How can a binder grip a site where greasy side chains, hydroxyl groups and charges of both signs lie close together? Covering nonpolar surface is favorable, but a polar group buried along with it loses water and needs a new partner. Here that problem is posed by a fungal 3-oxoacyl-[acyl-carrier-protein] reductase, and the binder is a 123-residue nanobody.

Target sequence: MGDYALPLSGKVAVVTGGSRSIGEAIAMELARRGATVVITHVSARSEAHVKEICARIEALPHKPSAHSIRVDLSTLSAPEQVTSSLLEWRGKDLSIDILVNNAGVERVKGLGEISVDDYDTVFNLNVRGVILLTQALLPYLNKNGRIINIGSVGGRSAFKDLSLYCASKAALEGLTRSWAAELGGNGITVNCVAPGPVPSELLDNIPKEIVEMQKTTTPLENRLGTTEEIGNIVAGLAGRDGAWITGQVISASGGWAVY

Starting nanobody: DVQLVESGGGLVQPGGSLRLSCAASGFTYSIDQMGWFRQAPGKEREFIGAINIRSGRKFYAVSEWGRFTISRDNSKNTLYLQMNSLRPEDTAVYYCAALRMRGINGSGSLLYWGQGTLVTVSS

A model of the two together, with the target as the first chain:
């Protein structure tokens, strides 16, 4: 794109779980393309980093706005908290063009060791939280809007000891299809981006031997993807170029998984 | 637990060939990748190559392409390293490794090691 090409100028985007990793990269790339970005995060510990992210966004040459909301999206009160914060921020003029449902959690437990608390932890955030927030924001979602659910290749592939996580990401694929059918009349697209393995904050703590062996998992360049690559894909779907893609699960995995 | 046992090491002349084996036992159905590393005296452990168990895809360190070949016998859970055109610089302890993937980014993954088998290349 040229130096003045801002394809998301005038758009408002909400990115859940935007304080690190894939969520941070999505928020930054949407802002780089011109969007006003709202980031949710859950912990007081991330507050300083979220302020830094917002400051970096606001420092971009085109000066986009950034806003943050501290909220635990696994709670039943979270949709009202988010809605109230957005209305306080924007007033009666609140409108949303892009909703990225990225917040999520996993629990590493083998079959036979799964507790009800493990189920609640994963499903209250990864499934119920997504449903309730999307519902609460729907009245403010503009024509030609975008809902982008961040899934995982685990929604269709096996990760041992991650059955709750994998099931929750498969559920997002079903929600994606149904919501696309319901909302298409207003030009709204609903898609699921399913990343493969990407580096995280924990990559520096992963033994180099594990990193070397993981190179066999990805046909494209024999490497892990980056959070920036996922951010670029999401931002592309959010714009005009994504207008004829809806109801899809897009494997953003370098060919690790093929759908 | 996964158990890995290397065999096939020994003394070989420069230009010769050797085939290393790594027999896997235990919870082998939980292993996602297997590979070979080596450690020469006084040097850091060096990656040679790996195979993805499910897809059969292989990846080799750039420095070892062309001389070394990894293969696997699925029916016996055995990984092989065929080494050709051996040089004195290939003298090292060769280790088999198995990786059980956990988490999206490999966080919490388990890496299992064999005891190693010594390869000495000298005249």
């Amino acid at each position: 794109m040229g130096d003045y090409a801002l394809p998301l100028s005038g758009k408002v985007a909400v990115v859940t779980g935007g304080s690190r990793s894939i969520g941070e990269a999505i928020a930054m790339e949407l802002a780089r393309r011109g969007a006003t970005v709202v980031i949710t995060h859950v912990s007081a510990r991330s507050e300083a980093h979220v302020k830094e992210i917002c400051a970096r966004i606001e420092a971009l040459p085109h000066k986009p706005s950034a806003h943050s909301i501290r909220v635990d999206l696994s709670t039943l009160s979270a949709p009202e908290q988010v809605t109230s914060s957005l209305l306080e921020w924007r007033g009666k003029d609140l409108s949303i063009d892009i909703l990225v449902n990225n917040a999520g959690v996993e629990r590493v437990k083998g079959l036979g060791e799964i507790s009800v608390d493990d189920y609640d932890t994963v499903f209250n955030l990864n499934v119920r939280g997504v449903i309730l927030l999307t519902q609460a924001l729907l009245p403010y979602l503009n024509k030609n809007g975008r809902i982008i659910n961040i899934g995982s290749v685990g929604g269709r592939s096996a990760f041992k000891d991650l059955s709750l996580y994998c099931a929750s990401k498969a559920a997002l694929e079903g929600l994606t299809r149904s919501w696309a059918a319901e909302l298409g009349g207003n030009g709204i697209t609903v898609n699921c981006v399913a990343p493969g393995p990407v580096p995280s904050e924990l990559l520096d703590n992963i033994p180099k031997e594990i990193v070397e062996m993981q190179k066999t998992t990805t046909p494209l360049e024999n490497r892990l993807g980056t959070t920036e690559e996922i951010g670029n894909i999401v931002a592309g779907l959010a714009g005009r170029d994504g207008a004829w893609i809806t109801g899809q699960v897009i494997s953003a995995s370098g060919g690790w998984a093929v759908y | 637990d996964v158990q890995l046992v290397e065999s096939g090491g020994g003394l070989v002349q420069p230009g010769g060939s050797l085939r290393l084996s790594c027999a896997a036992s235990g919870f082998t159905y939980s292993i996602d990748q297997m590979g070979w590393f080596r450690q020469a005296p006084g040097k850091e452990r060096e990656f040679i190559g790996a195979i993805n168990i499910r897809s059969g895809r292989k990846f080799y360190a750039v420095s070892e392409w062309g001389r070394f070949t990894i293969s696997r016998d699925n029916s016996k859970n055995t990984l092989y390293l065929q080494m050709n055109s051996l040089r004195p610089e290939d003298t090292a302890v060769y280790y088999c490794a198995a990786l059980r993937m956990r988490g999206i980014n490999g966080s919490g993954s388990l890496l299992y090691w064999g005891q190693g088998t010594l390869v000495t290349v000298s005249s």

Numbering runs sequentially along each chain, with no antibody scheme. Every change is in the binder, and each mutant is built from the best design so far, the working design. All structures, and all judgments that binding rises, falls or holds, are computed rather than measured.

Where Y29→E + G103→S is made, predicted affinity is roughly preserved. The starting design has no reliably modelled placement on the target, so there are no old contacts to compare. In the mutant, E29 of the CDR1 loop hydrogen-bonds through its backbone to target K160, while S103 of CDR3 only grazes target E106 and L162. Neither new side chain seems to add much, and the start remains the working design.

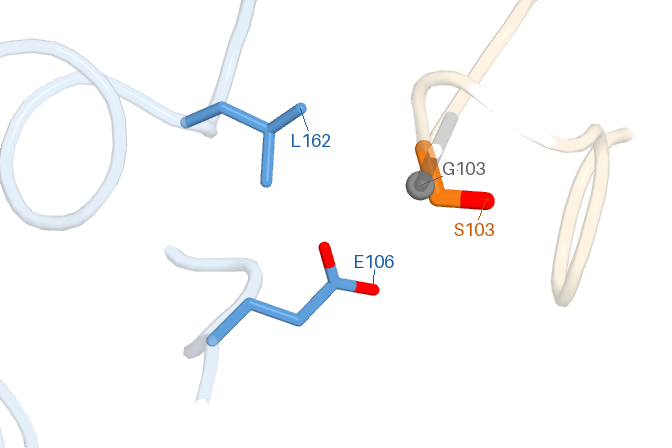
G103→S near target E106 and L162, with the old side chain gray, the new one orange and target residues blue. These views use one predicted model apiece and draw its polar contacts as dashes; the text follows the consensus of the predictions, so the two can differ.

Of the working design and its D32→A mutant, the better predicted binder is the working design. This change trims a CDR1 carboxylate to a methyl group. Neither version can be placed with confidence, so contacts cannot explain the loss.

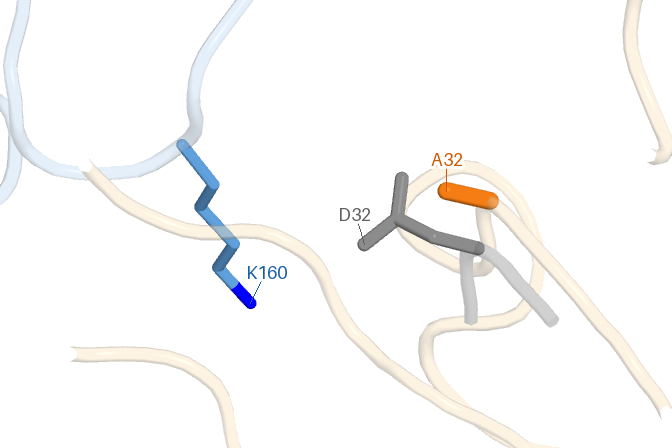
D32→A, shown with target K160.

The binder with L99→I + G103→D should bind less avidly than the working design. Both changes lie in CDR3: isoleucine branches closer to the backbone than leucine, and aspartate puts a charge where glycine allowed flexibility. Either could restrict the loop, but the complex remains too uncertain to tell.

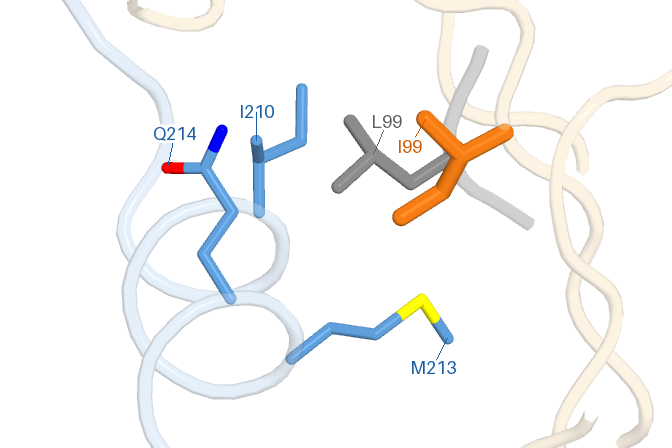
L99→I, shown with target I210, M213 and Q214.

The N52→A + I104→D mutant is predicted to bind less tightly than the working design. It removes an amide from CDR2 and exchanges a hydrocarbon for an acid in CDR3. Again no dependable binding geometry emerges, and we cannot assign the loss to either change alone.

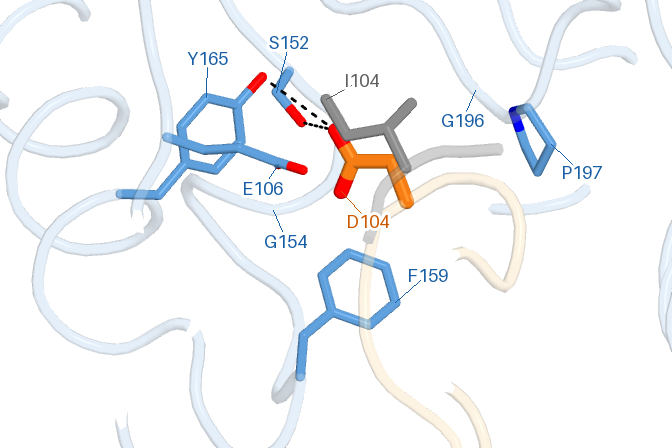
I104→D among target residues including E106, S152, F159 and Y165.

F59→Y + L111→F is a computed regression from the working design. CDR2 gains a hydroxyl and CDR3 a bulky ring, but the nanobody still has no settled position from which to read a cause. We keep the starting sequence.

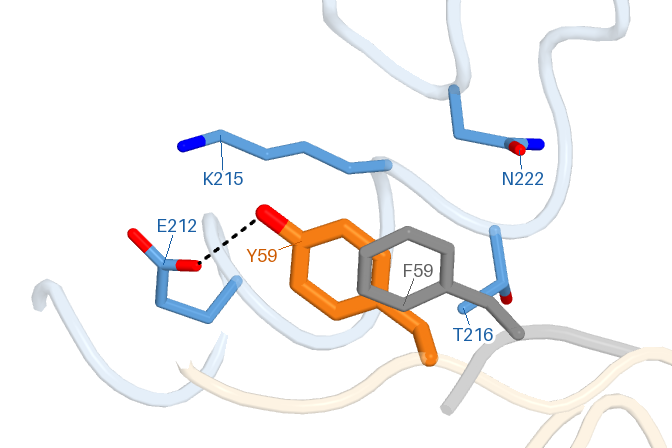
F59→Y, shown with target E212, K215, T216 and N222.

When I104→H + N105→D + G106→A is introduced, the modelled complex is tighter. CDR3, previously without defined partners, now has specific ones. H104 hydrogen-bonds to target S152 and rests against target Y165, D105 hydrogen-bonds to target S200, and the methyl of A106 meets target I206.

A reasonable inference is that this stretch now matches the mixed surface, offering polar groups to hydroxyls and carbon to carbon. Alanine may also steady the loop. The three changes share the credit, and all enter the working design.

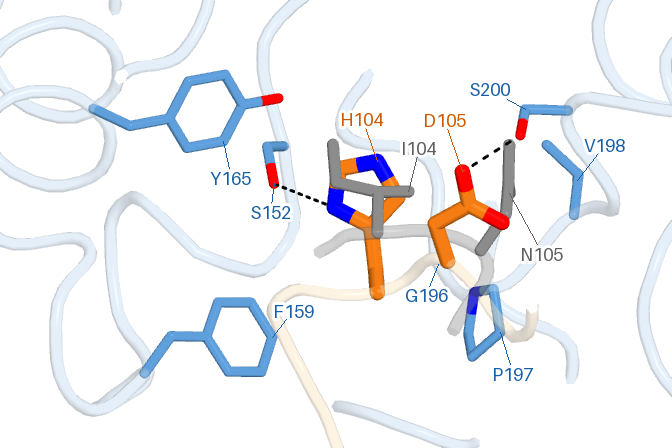
I104→H + N105→D among target residues including S152, Y165 and S200.

Where R100→H + H104→Y + L111→V is made, predicted affinity falls sharply. In the working design's CDR3, R100 forms a salt bridge with target D161, although it lies near the like-charged target K160. L111 nestles against target E209, I210 and M213. The mutant loses its defined placement altogether. Histidine is shorter than arginine and mostly neutral, valine has less reach than leucine, and tyrosine may not fit where H104 met target S152. Any of these could contribute.

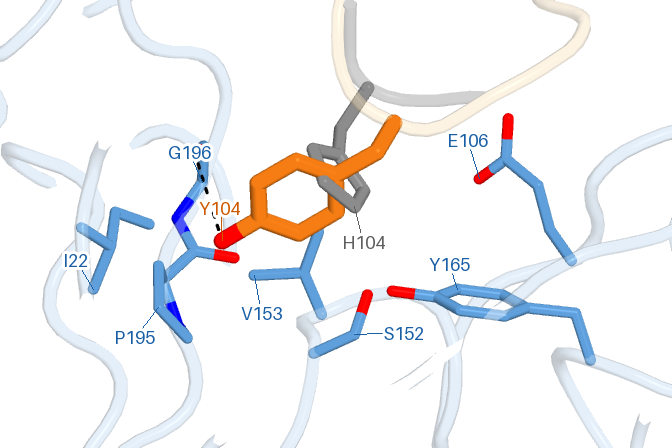
H104→Y among target residues including E106, S152, V153 and Y165.

Between the working design and the M101→V + R102→Y mutant, the prediction favors the working design by a wide margin. Before the changes, M101 in CDR3 leans on target Q214 and R102 merely brushes target V108. Afterward there is no trustworthy arrangement to inspect. Valine may lack methionine's flexible reach, but such modest contacts do not fully explain so large a loss.

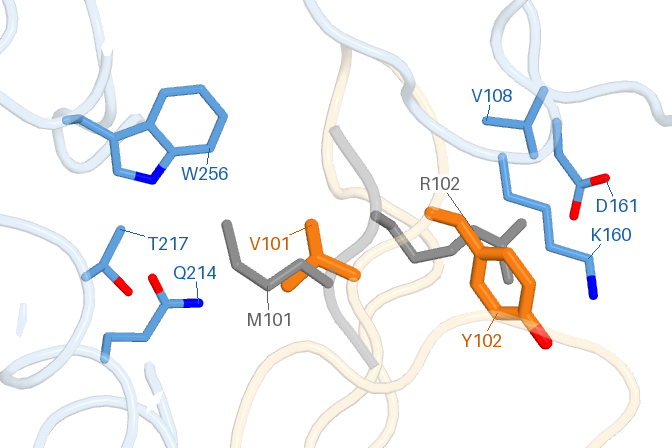
M101→V + R102→Y laid onto the earlier design's pose, with target residues including V108, D161, Q214 and W256.

With Y29→F + Q33→L + L99→D, the binder is expected to bind far less avidly than the working design. In CDR1, Y29 lies against target K160 and Q33 hydrogen-bonds to target T217, while L99 in CDR3 covers target I210, M213 and Q214. The mutant cannot be positioned reliably. A leucine side chain cannot hydrogen-bond, and aspartate would be costly to bury against isoleucine and methionine, so there are several plausible causes.

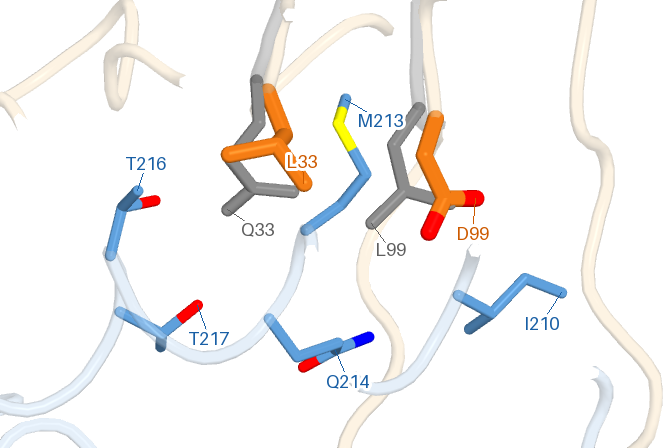
Q33→L + L99→D laid onto the earlier design's pose, with target residues including I210, M213 and T217.

H104→D + G108→R is a predicted improvement on the working design. Like the histidine, D104 hydrogen-bonds to target S152 and sits against target Y165, but it adds a hydrogen bond to that tyrosine and a backbone-to-backbone bond with target V198. Further along CDR3, R108 forms a salt bridge with target E106, where glycine had no lasting partner. Binder D105 and S107 gain bonds to the backbone of target S200 and E201, respectively, and framework F47 meets target M213. Both changes are kept.

Notice that D104 also appeared in an earlier, losing mutant. A carboxylate suits hydroxyl donors, but its value may depend on the surrounding loop, or N52→A may have masked it.

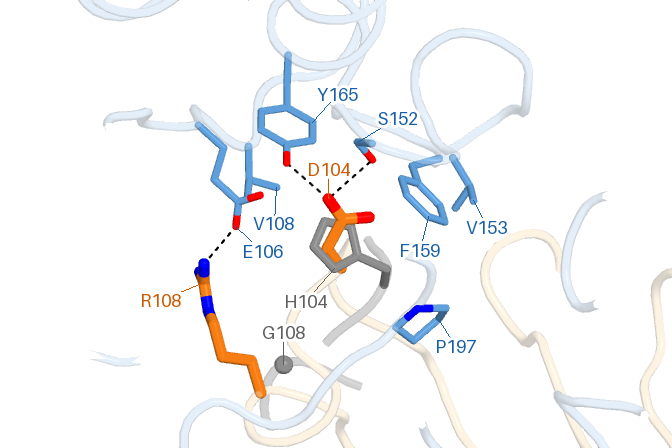
H104→D + G108→R among target residues including E106, S152 and Y165.

When F27→L + D105→E is introduced, the complex is predicted to be much weaker. F27 in CDR1 rests on target K160, whereas L27 finds no stable contact. E105 still touches and hydrogen-bonds to target S200, but loses aspartate's bond to that residue's backbone. Binder S107 loses its bond to the same backbone, and binder F47 and F59 part from target M213 and T216. The extra methylene may disturb a closely spaced network, though the missing ring could matter too.

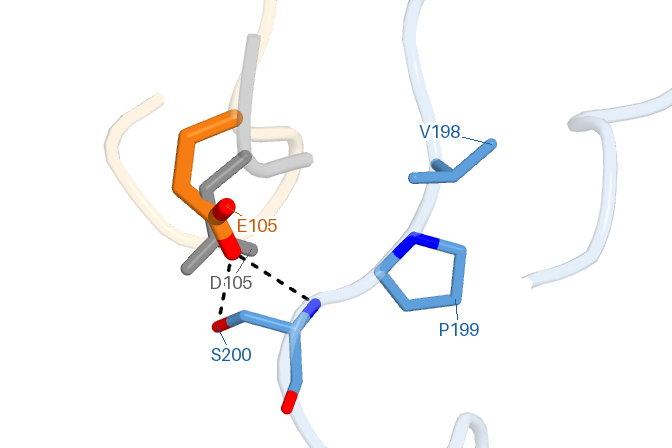
D105→E, shown with target V198, P199 and S200.

Where S30→W + R100→E is made, computed affinity climbs. S30 in CDR1 touches target K160 alone, while the broad tryptophan ring also reaches target F159. Reversing the charge at binder position 100 trades the salt bridge with target D161 for one with target K160. Together, the changes appear to suit both parts of that lysine, its hydrocarbon stem and its charged tip.

There are costs: binder R102 now lies near target K160 and binder D104 near target E106, both like-charge pairings. Binder F47 and F59 also leave target M213 and T216, although D104 gains contact with target F159. The balance is favorable, and this mutant becomes the working design.

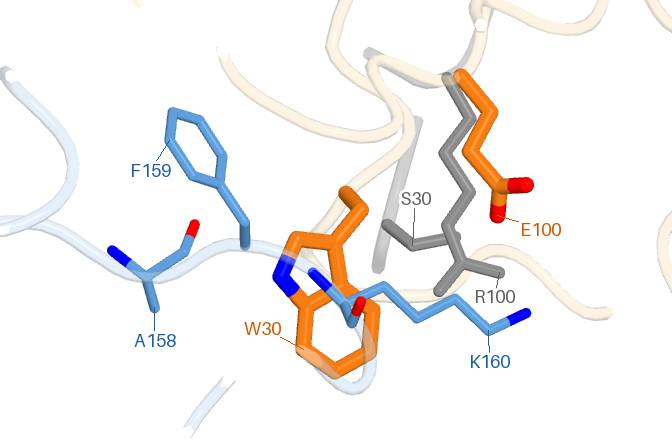
S30→W + R100→E with target A158, F159 and K160, the old binder laid onto the new pose.

Of the working design and the D105→E + S107→R mutant, the working design is expected to bind better. E105 gives up aspartate's bonds to target S200 and approaches the negative charge of target E106. R107 hydrogen-bonds to target S200 and still touches target E201, but lacks serine's bond to the S200 backbone and its contact with target I206. The bridge from binder E100 to target K160 also disappears. Both mutants carrying E105 have fared worse, suggesting that length matters here, although neither isolates that change.

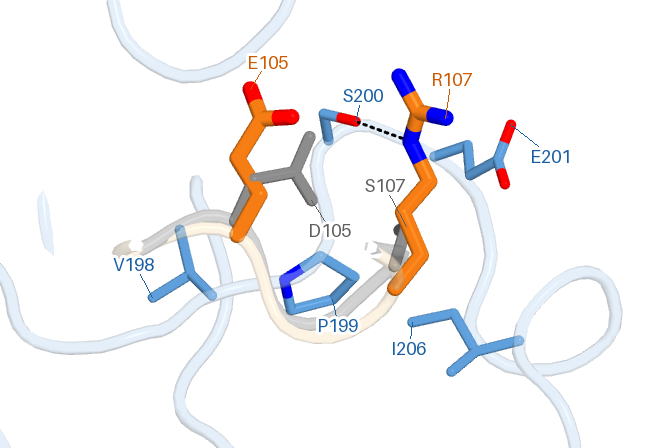
D105→E + S107→R among target residues including S200, E201 and I206.

The binder with Q33→S should bind more avidly than the working design. At this stage Q33 simply rests against target T217, whereas the shorter serine hydrogen-bonds to the backbone of target M213. Binder D32 gains a hydrogen bond to target T217 and binder A97 meets target M213, while binder L99 loses touch with target I210. This single change earns the credit, perhaps because a smaller side chain lets CDR1 settle against the target helix. It is carried forward.

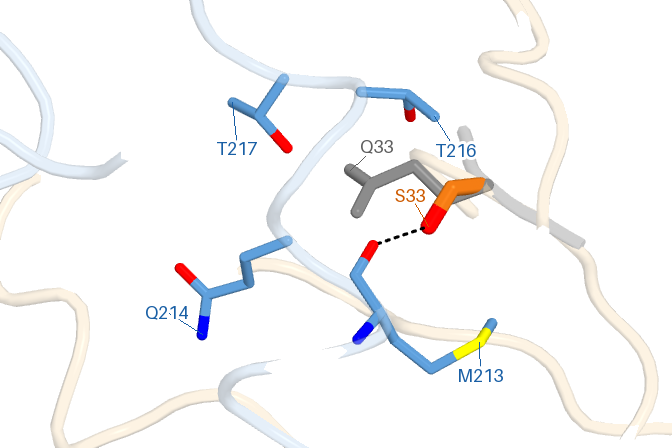
Q33→S, shown with target M213, Q214, T216 and T217.

The best design overall therefore carries S30→W + Q33→S + R100→E + I104→D + N105→D + G106→A + G108→R. It is predicted to bind far better than the start, and its modelled interface is well defined.

Final sequence: DVQLVESGGGLVQPGGSLRLSCAASGFTYWIDSMGWFRQAPGKEREFIGAINIRSGRKFYAVSEWGRFTISRDNSKNTLYLQMNSLRPEDTAVYYCAALEMRGDDASRSLLYWGQGTLVTVSS

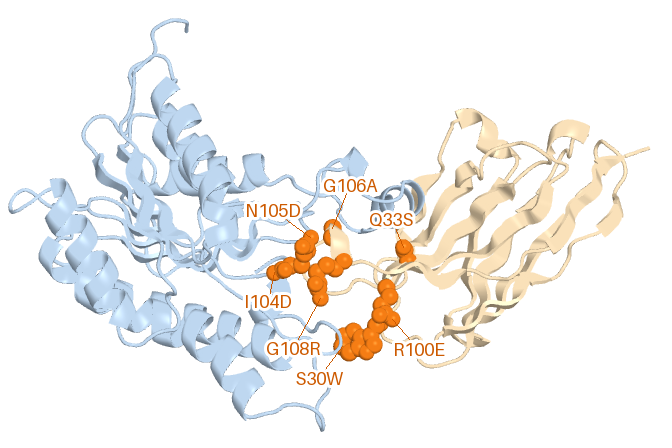
The final complex, with the target pale blue, the binder pale orange and side chains that differ from the start as orange spheres.

What does this target want from a binder? The predictions favor a CDR3 with short polar side chains: aspartate at 104 for target S152 and Y165, aspartate at 105 for target S200, and serine at 107 for the neighboring target backbone. A small alanine at 106 fits against target P197, P199 and L224. Complementary charges flank this stretch, with binder E100 facing target K160 and binder R108 facing target E106.

They also favor nonpolar cover for target M213, supplied by binder F37, A97, L99 and L111, and a flexible methionine at 101 against target P197, T217 and W256. In CDR1, they favor a large aromatic at 30 over target F159 and K160, aspartate at 32 for target T217, and a small hydrogen-bonding residue at 33.

The changes to avoid, judging only from mutants with several changes at once, are a longer acid at 105, a charge at 99, a tyrosine at 104, and shorter side chains at 101 or 111.